Substitutions in a minibinder against Sm D2

The target was small nuclear ribonucleoprotein Sm D2 from saccharomyceta.

Target sequence: MDAPDYEFSQGPLRLLATAVQQDKKVLVSLRNTHKLVASVKAFDKHCNMVLENVKEFWYDGEDGNKALRERYTAKMFLRGDSVVLVLHHE

Starting binder: PSKEILELEKEIEKVLEEGNRRLKKYGYDLEVAILPIPKSDERLYYLVGLKGDYQALLHKSYDPKEIIKKMKRFIEWAERKAKEEAQ

Co-folded model of the target and the binder:
């Protein structure tokens, strides 16, 4: 046995359901390249989400002079069409 | 981040592009999410495999060299798995 089999058993909706049930934070990659780390309060089948305690990260600036920015938002509605990827963050 | 980290992240992009080109016909994709850490040279890397609507977290690490290693391992695995299923 040279390599483990990978289990492809979860889509994004199952991942969100688990996060709500287990009070896990999620990492969300957005189409605008921003990353969110947040708690999930609610979601629907289109991955629209109500997020709480949102830490948002992005890079700002042009051509080699990019600075990391962060923003805190207590509560946020996130449209599912902005979402590229959802992962558990611990 | 240091020059070494930025170069390793360019290698990650290169391996993603090549790997996804090779895996396209088998229905697999790779993705890497990079979470910056304020006031640190470290970044947290999530390596994710995709198959259709499903995903698997392949590796999570602060070390981009480990991510590259695991990416290459996944690509080899996916090609072998696809060959087995095609028989």
């Amino acid at each position: 046995m040279d390599a483990p089999d990978y289990e492809f058993s979860q889509g994004p909706l199952r991942l969100l359901a688990t996060a709500v049930q287990q009070d896990k934070k999620v990492l969300v990659s957005l189409r605008n390249t921003h990353k969110l780390v947040a708690s999930v309060k609610a979601f629907d089948k289109h991955c629209n989400m109500v997020l709480e305690n949102v830490k948002e990260f992005w890079y700002d600036g042009e051509d080699g002079n990019k600075a990391l920015r962060e923003r805190y938002t207590a509560k946020m509605f996130l449209r599912g069409d902005s979402v590229v990827l959802v992962l558990h963050h611990e | 981040p240091s020059k070494e980290i930025l170069e390793l992240e360019k290698e990650i992009e290169k391996v993603l592009e090549e790997g996804n080109r090779r895996l396209k016909k088998y229905g697999y994709d790779l993705e890497v999410a990079i979470l910056p850490i304020p006031k640190s040279d470290e970044r947290l890397y999530y390596l994710v495999g995709l198959k259709g609507d499903y995903q698997a977290l392949l590796h999570k690490s602060y070390d981009p060299k480990e991510i590259i290693k695991k990416m290459k391992r996944f690509i080899e695995w996916a090609e072998r798995k696809a060959k087995e299923e095609a028989q």

All structures and binding outcomes here come from prediction, not experiment.

1. With I34V/L35F/F74Y, computed binding went down relative to the starting binder, the first parent. Binder L35 had rested on target V37 and F57, whereas the larger phenylalanine met target L27 and K35 instead. Binder Y46 also lost its hydrogen bond to target H89. The other substitutions preserved their contacts, making position 35 the likeliest cause.

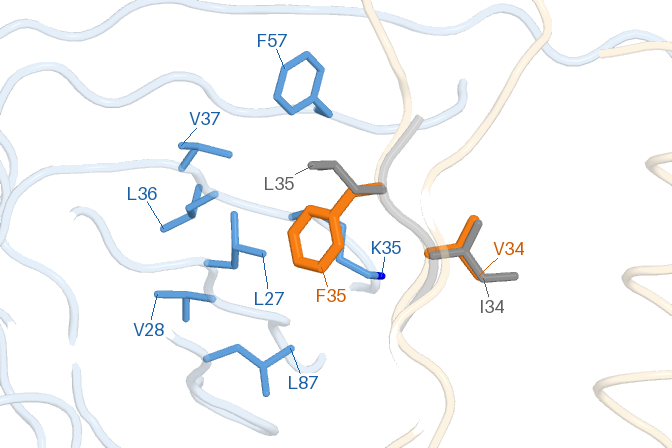
L35F and I34V near target L27, K35, V37 and F57, with old side chains gray, new ones orange and target residues blue. These views use one predicted model apiece and draw its polar contacts as dashes; a bond that most other predictions lack is treated as absent in the text.

2. G49W/W77R sent computed binding sharply down, leaving no reliable model of the complex. Binder W77 had hydrogen-bonded to target D5 and lain against target Y6 and F8, an aromatic fit that arginine would imitate poorly. Tryptophan in place of binder G49 may also have crowded target F8.

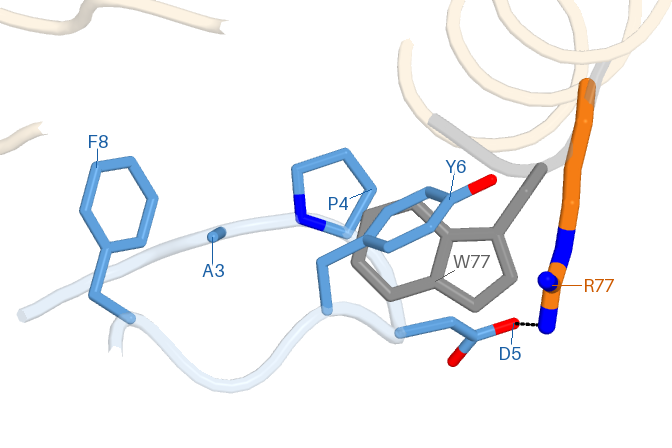
W77R beside target D5, Y6 and F8.

3. For Y46W/Q55M/W77K, computed binding fell steeply and the binder could not be placed with confidence. Binder Y46 had covered target L27 and L87 while hydrogen-bonding to target H89, and binder Q55 had bonded to the backbone of target Q10 and V86. Changing both, along with W77, left the cause unresolved.

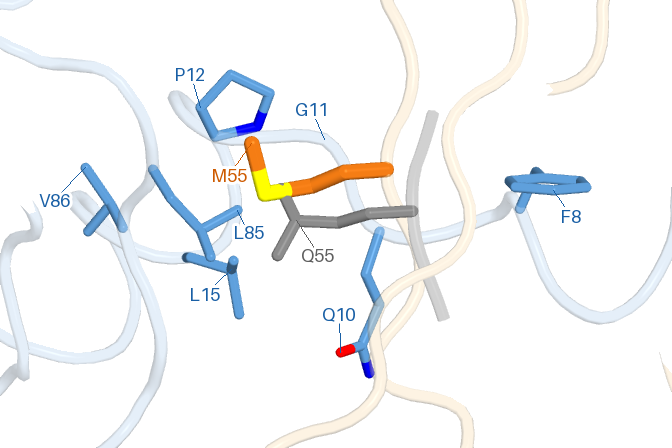
Q55M among target Q10, L15 and V86.

4. Q55Y/R73K also took computed binding far down, with no dependable pose. Binder R73 had only grazed the target's N-terminal segment, and lysine kept its charge. Suspicion therefore fell on position 55, where a rigid ring might not fit the space glutamine occupied beside target V86.

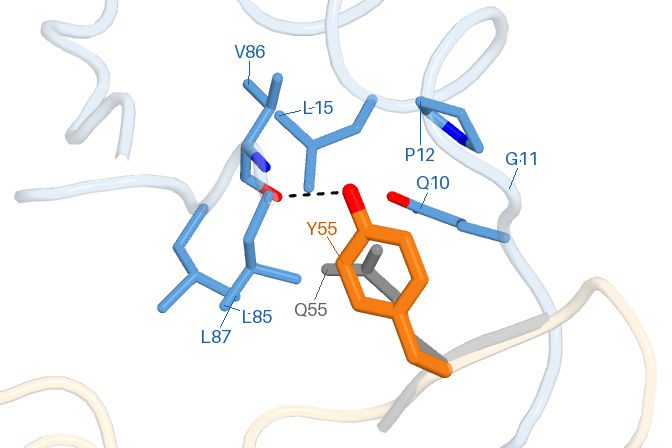
Q55Y near target Q10, L15 and V86.

5. Computed binding under P36L/L44V dropped heavily, and the pose became uncertain. Binder P36 had nestled against target F57, Y59 and L68, while binder L44 merely brushed target H89. Leucine is nonpolar too, so proline's compact shape or its restraint of the backbone may have mattered.

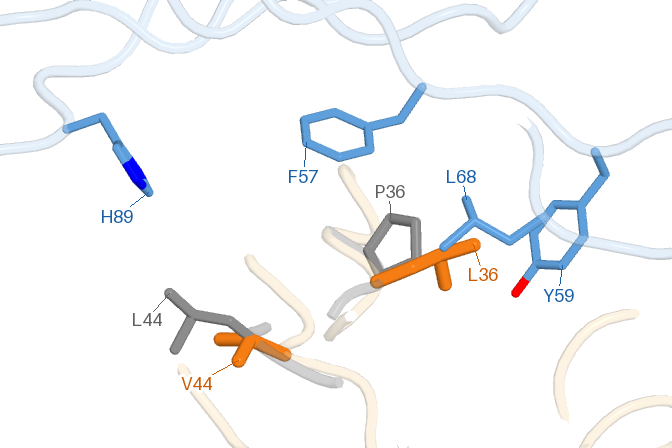
P36L and L44V with target F57, Y59, L68 and H89.

6. The mutant A33G/L35Q/F74L showed a large fall in computed binding and no trustworthy pose. It put a polar amide where binder L35 had met target V37 and F57, and removed the binder ring that lay against target Y6 and F8. Glycine may additionally have loosened the binder's loop.

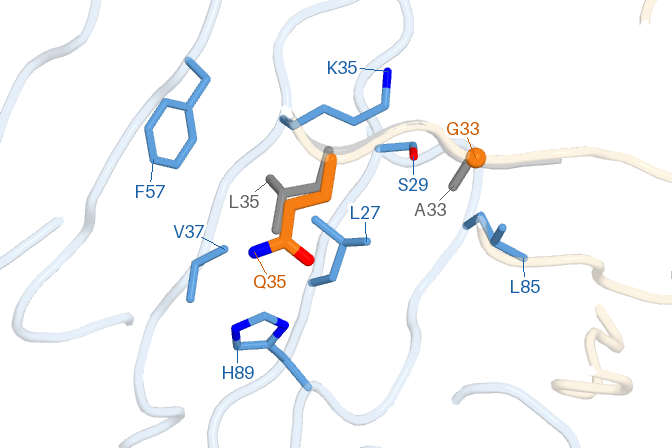
L35Q and A33G, overlaid on the parent's pose, near target L27, V37, F57 and L85.

7. With P36N/L44Q/V48L, computed binding went down a long way, and no convincing complex formed. Asparagine would be a poor partner for the largely nonpolar target patch around binder P36. Binder V48 had sat on target L85 and L87, where a longer leucine might have been cramped.

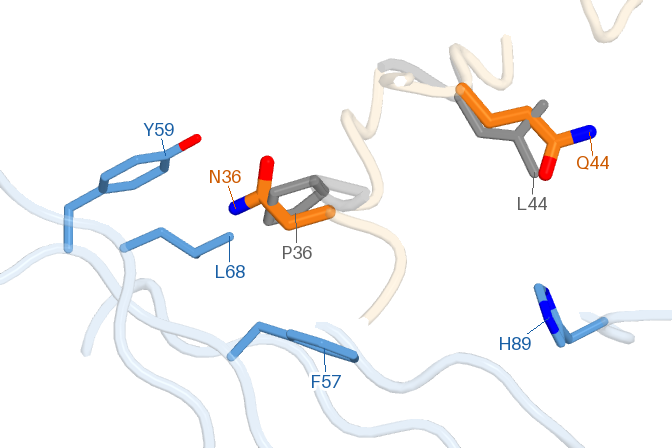
P36N and L44Q, overlaid on the parent's pose, with target F57, Y59, L68 and H89.

8. P36T/Q55L/W77R lowered computed binding greatly, again without a settled pose. The binder gave up its proline against target F57, its amide beside target V86 and its indole over target Y6 and F8. Any of these losses could have been enough.

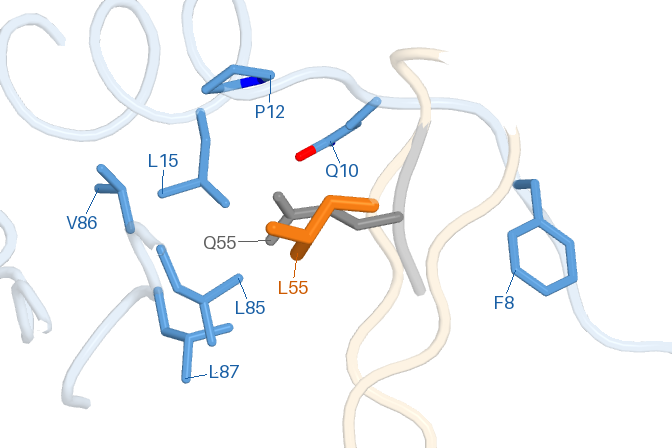
Q55L, overlaid on the parent's pose, near target Q10, L15 and V86.

9. K24A/R43E moved computed binding up, and this mutant became the parent. Binder position 24 made no lasting target contact with either residue. At position 43, glutamate hydrogen-bonded to target Y59 as arginine had, but no longer packed against it. A carboxylate is a good acceptor for a tyrosine hydroxyl, though the contacts alone did not explain the gain.

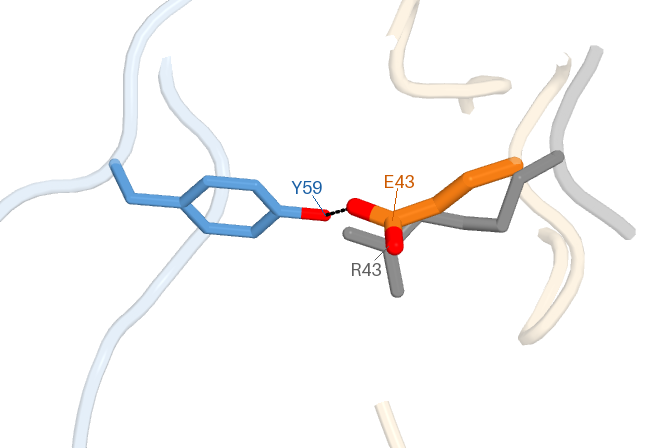
R43E beside target Y59.

10. After E43W/Y46Q/G49V, computed binding was far down and the binder's placement was unreliable. The mutant lacked both the carboxylate that bonded to target Y59 and the ring that covered target L27 and L87. Valine also added bulk near target F8, as tryptophan had in mutant 2.

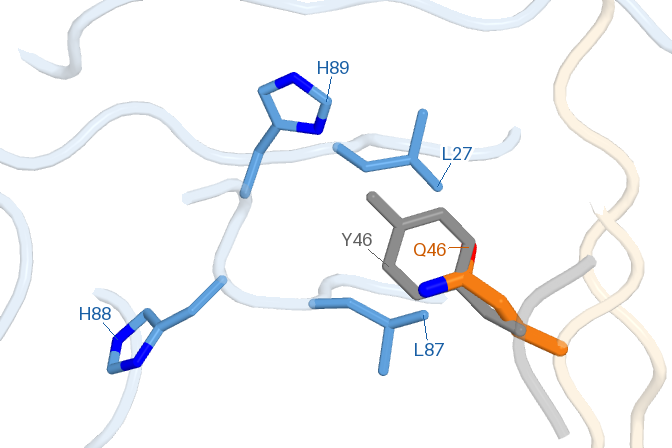
Y46Q near target L27, L87 and H89.

11. Computed binding for A33D/L35M/E43R went down. Yet binder D33 gained a hydrogen bond to target S29, a salt bridge to target K35 and packing on target L85, while M35 and R43 kept their predecessors' contacts. Burying a charge beside a leucine may have cost more than the new bonds returned, or undoing R43E may have been responsible.

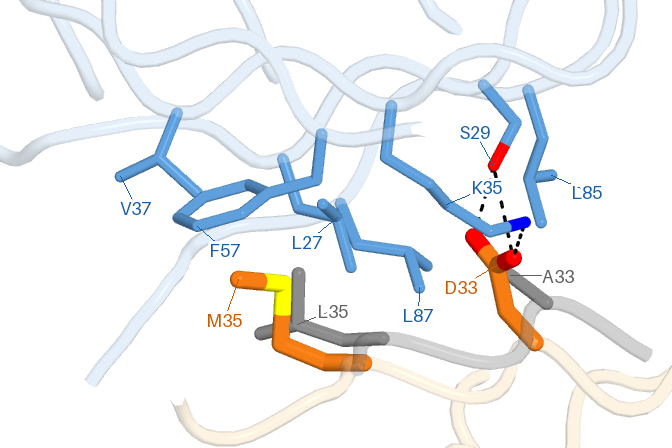
L35M and A33D among target L27, S29, K35, F57 and L85.

12. L35D/K51R/L58F brought a steep decline in computed binding, with no credible pose. Aspartate put a charge where binder L35 had touched nonpolar target L27, V37 and F57, probably an expensive exchange. The other substitutions enlarged binder side chains at 51 and 58 that had rested on target F8 and Y6, respectively.

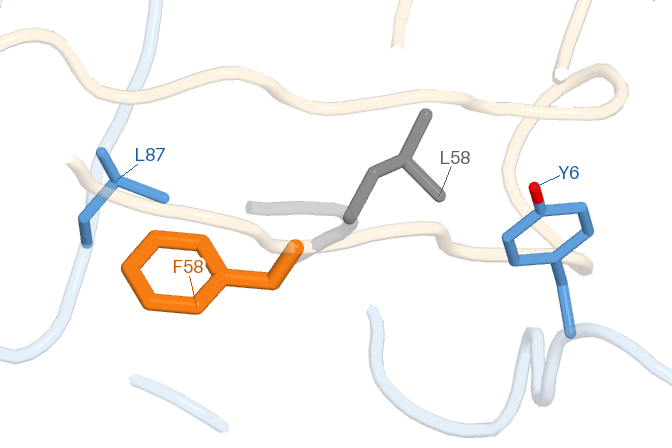
L58F, overlaid on the parent's pose, near target Y6 and L87.

13. For L35F/Y46R/F74M, computed binding went down severely and the pose was left in doubt. L35F had appeared in the milder loss of mutant 1. This time the binder also lost its aromatic rings at 46 and 74, which plausibly weakened packing on target L27 and L87 and on target Y6 and F8.

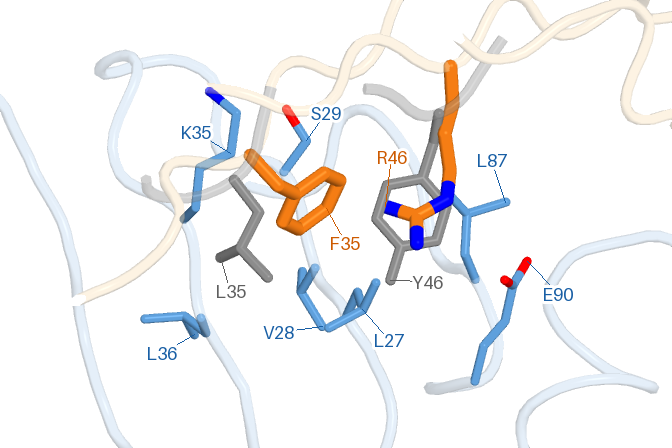
L35F and Y46R near target L27, K35 and L87.

14. I34L/A56Y/F74Q pushed computed binding far down, and no firm pose emerged. Binder A56 and F74 had both lain against target F8. Tyrosine may have overfilled the alanine's space, while glutamine withdrew an aromatic partner. Binder I34 had only skimmed target K35.

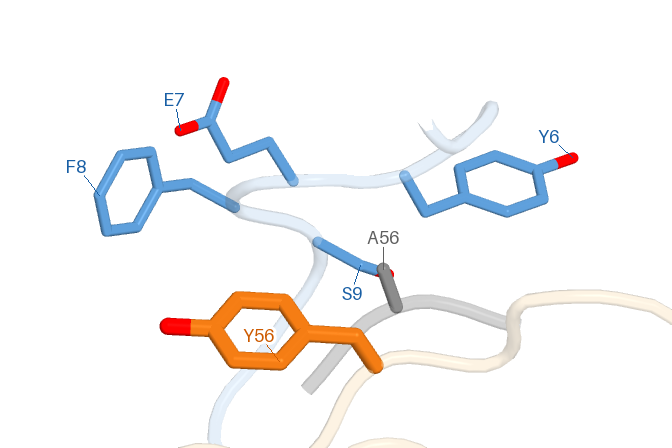
A56Y beside target Y6, E7 and F8.

15. With E31Y/I34Y/Q55L, computed binding fell markedly and the complex could not be modelled reliably. Binder E31 and I34 had been marginal to the interface. As in every earlier replacement of binder Q55, the amide beside target V86 was gone, suggesting that it mattered, although no mutant tested it alone.

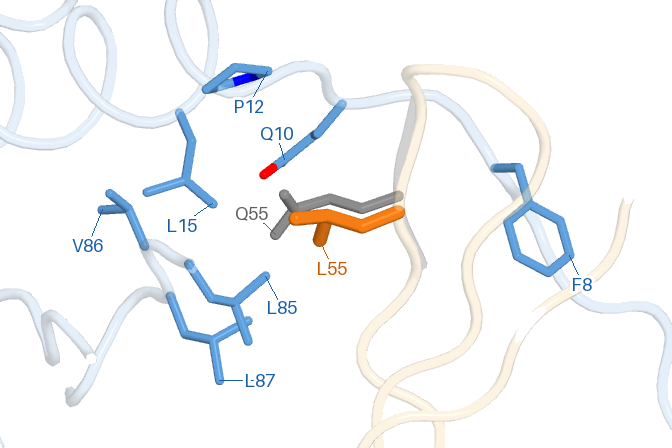
Q55L among target Q10, L15 and V86.

16. R73K/R80E/K81Y took computed binding down. Binder position 73 still grazed target Y6, position 80 had no persistent contact before or after, and position 81 lost a faint touch on target D2. Such small changes explained little, but removing positive charge near the target's acidic N-terminus may have hurt.

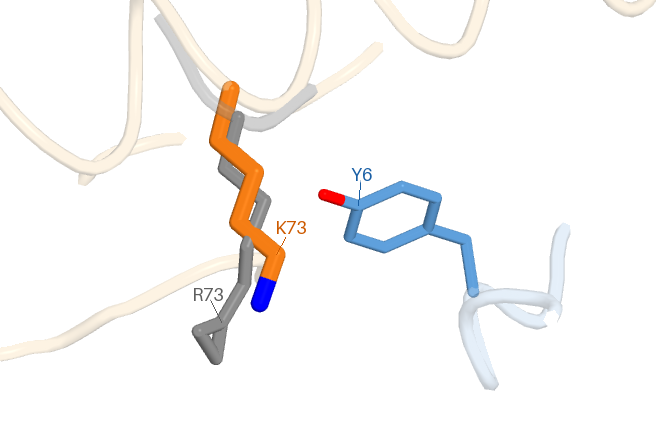
R73K near target Y6.

17. Computed binding went up with L6E/V15I/A33P, which became the parent. Binder E6 made a hydrogen bond to the backbone of target G64, where leucine had made no steady contact. Binder P33 settled onto target L85, which alanine had only brushed, and may have stiffened its loop. Binder I15 stayed off the interface. Either new contact could have contributed.

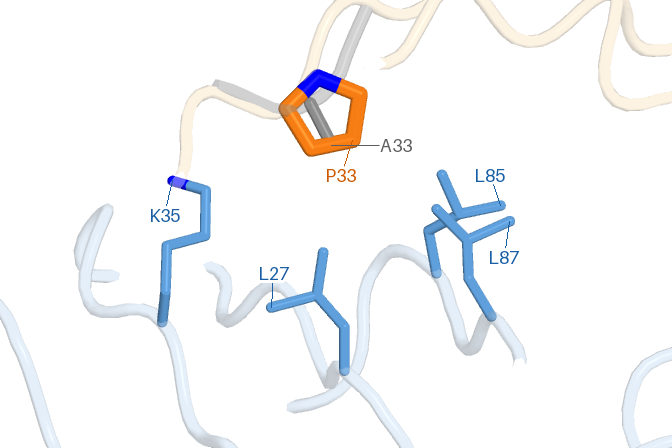
A33P among target L27, K35, L85 and L87.

18. K51R/D53E/R73Q left computed binding essentially level, so the parent was retained. Binder R51 leaned on target F8 as lysine had, E53 stayed at the fringe of target Q10 to P12, and position 73 had no regular contact either way. In hindsight, K51R was an unlikely sole cause of the loss in mutant 12.

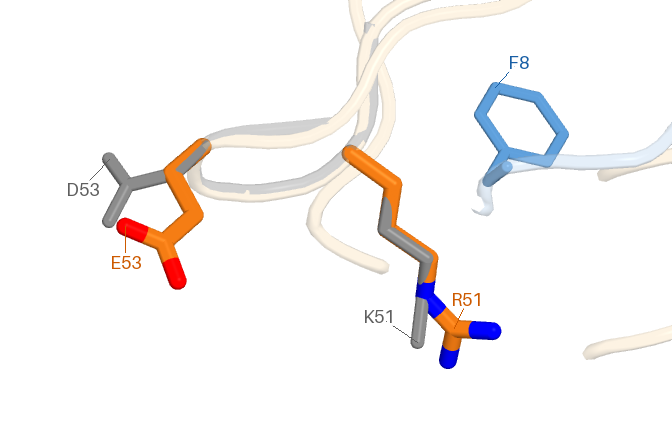
D53E and K51R with target F8.

19. With K10R/E42R/A56S, computed binding went up, and the substitutions were kept. Binder R10 preserved lysine's salt bridge to target D63, and position 42 remained out of steady contact. Binder S56 stayed against target F8 and added a hydrogen bond to the backbone of target E7. A small hydroxyl seemed to suit this spot, though its effect was not isolated.

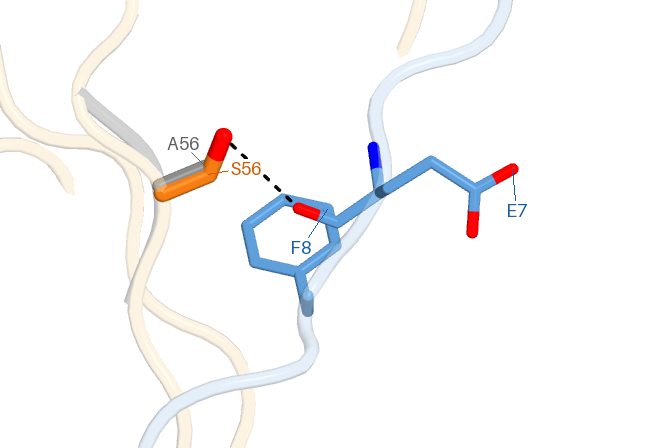
A56S beside target E7 and F8.

Mutant 19 was the best design, with computed binding far above the start and a confidently predicted interface. It carried L6E/K10R/V15I/K24A/A33P/E42R/R43E/A56S.

Final binder: PSKEIEELEREIEKILEEGNRRLAKYGYDLEVPILPIPKSDRELYYLVGLKGDYQSLLHKSYDPKEIIKKMKRFIEWAERKAKEEAQ

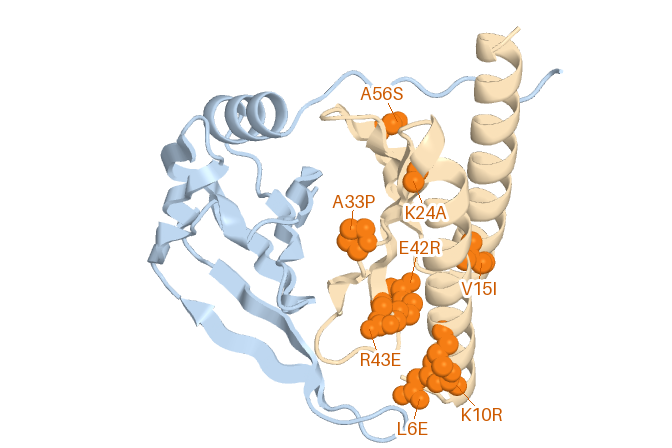
The final complex, with the target pale blue, the binder pale orange and side chains that differ from the start as orange spheres.

The predictions favored a binder that enclosed the target's N-terminal segment, with aromatic Y28, Y54, F74 and W77 and the aliphatic part of K51 around target F8, and L58 on target Y6. They also favored a small residue at binder 56, glycine at 49, and Q55 bonding to the backbone of target Q10 and V86.

On the target's strands, the preferred partners were nonpolar and closely fitted: binder L35 and P36 around target F57, P33 and V48 on target L85, and Y46 across target L27 and L87 with its hydrogen bond to target H89. Gains in computed binding came with peripheral polar substitutions, including binder E43 at target Y59 and binder E6 and R10 at the target's D63–G64 loop.

Since substitutions always came in groups, individual roles remained inferences. The predictions argued against replacing binder L35, P36, Y46, Q55, F74 or W77, adding bulk at 49 or 56, placing charge against the target's nonpolar patches, or making the binder more negative near the target's acidic N-terminus.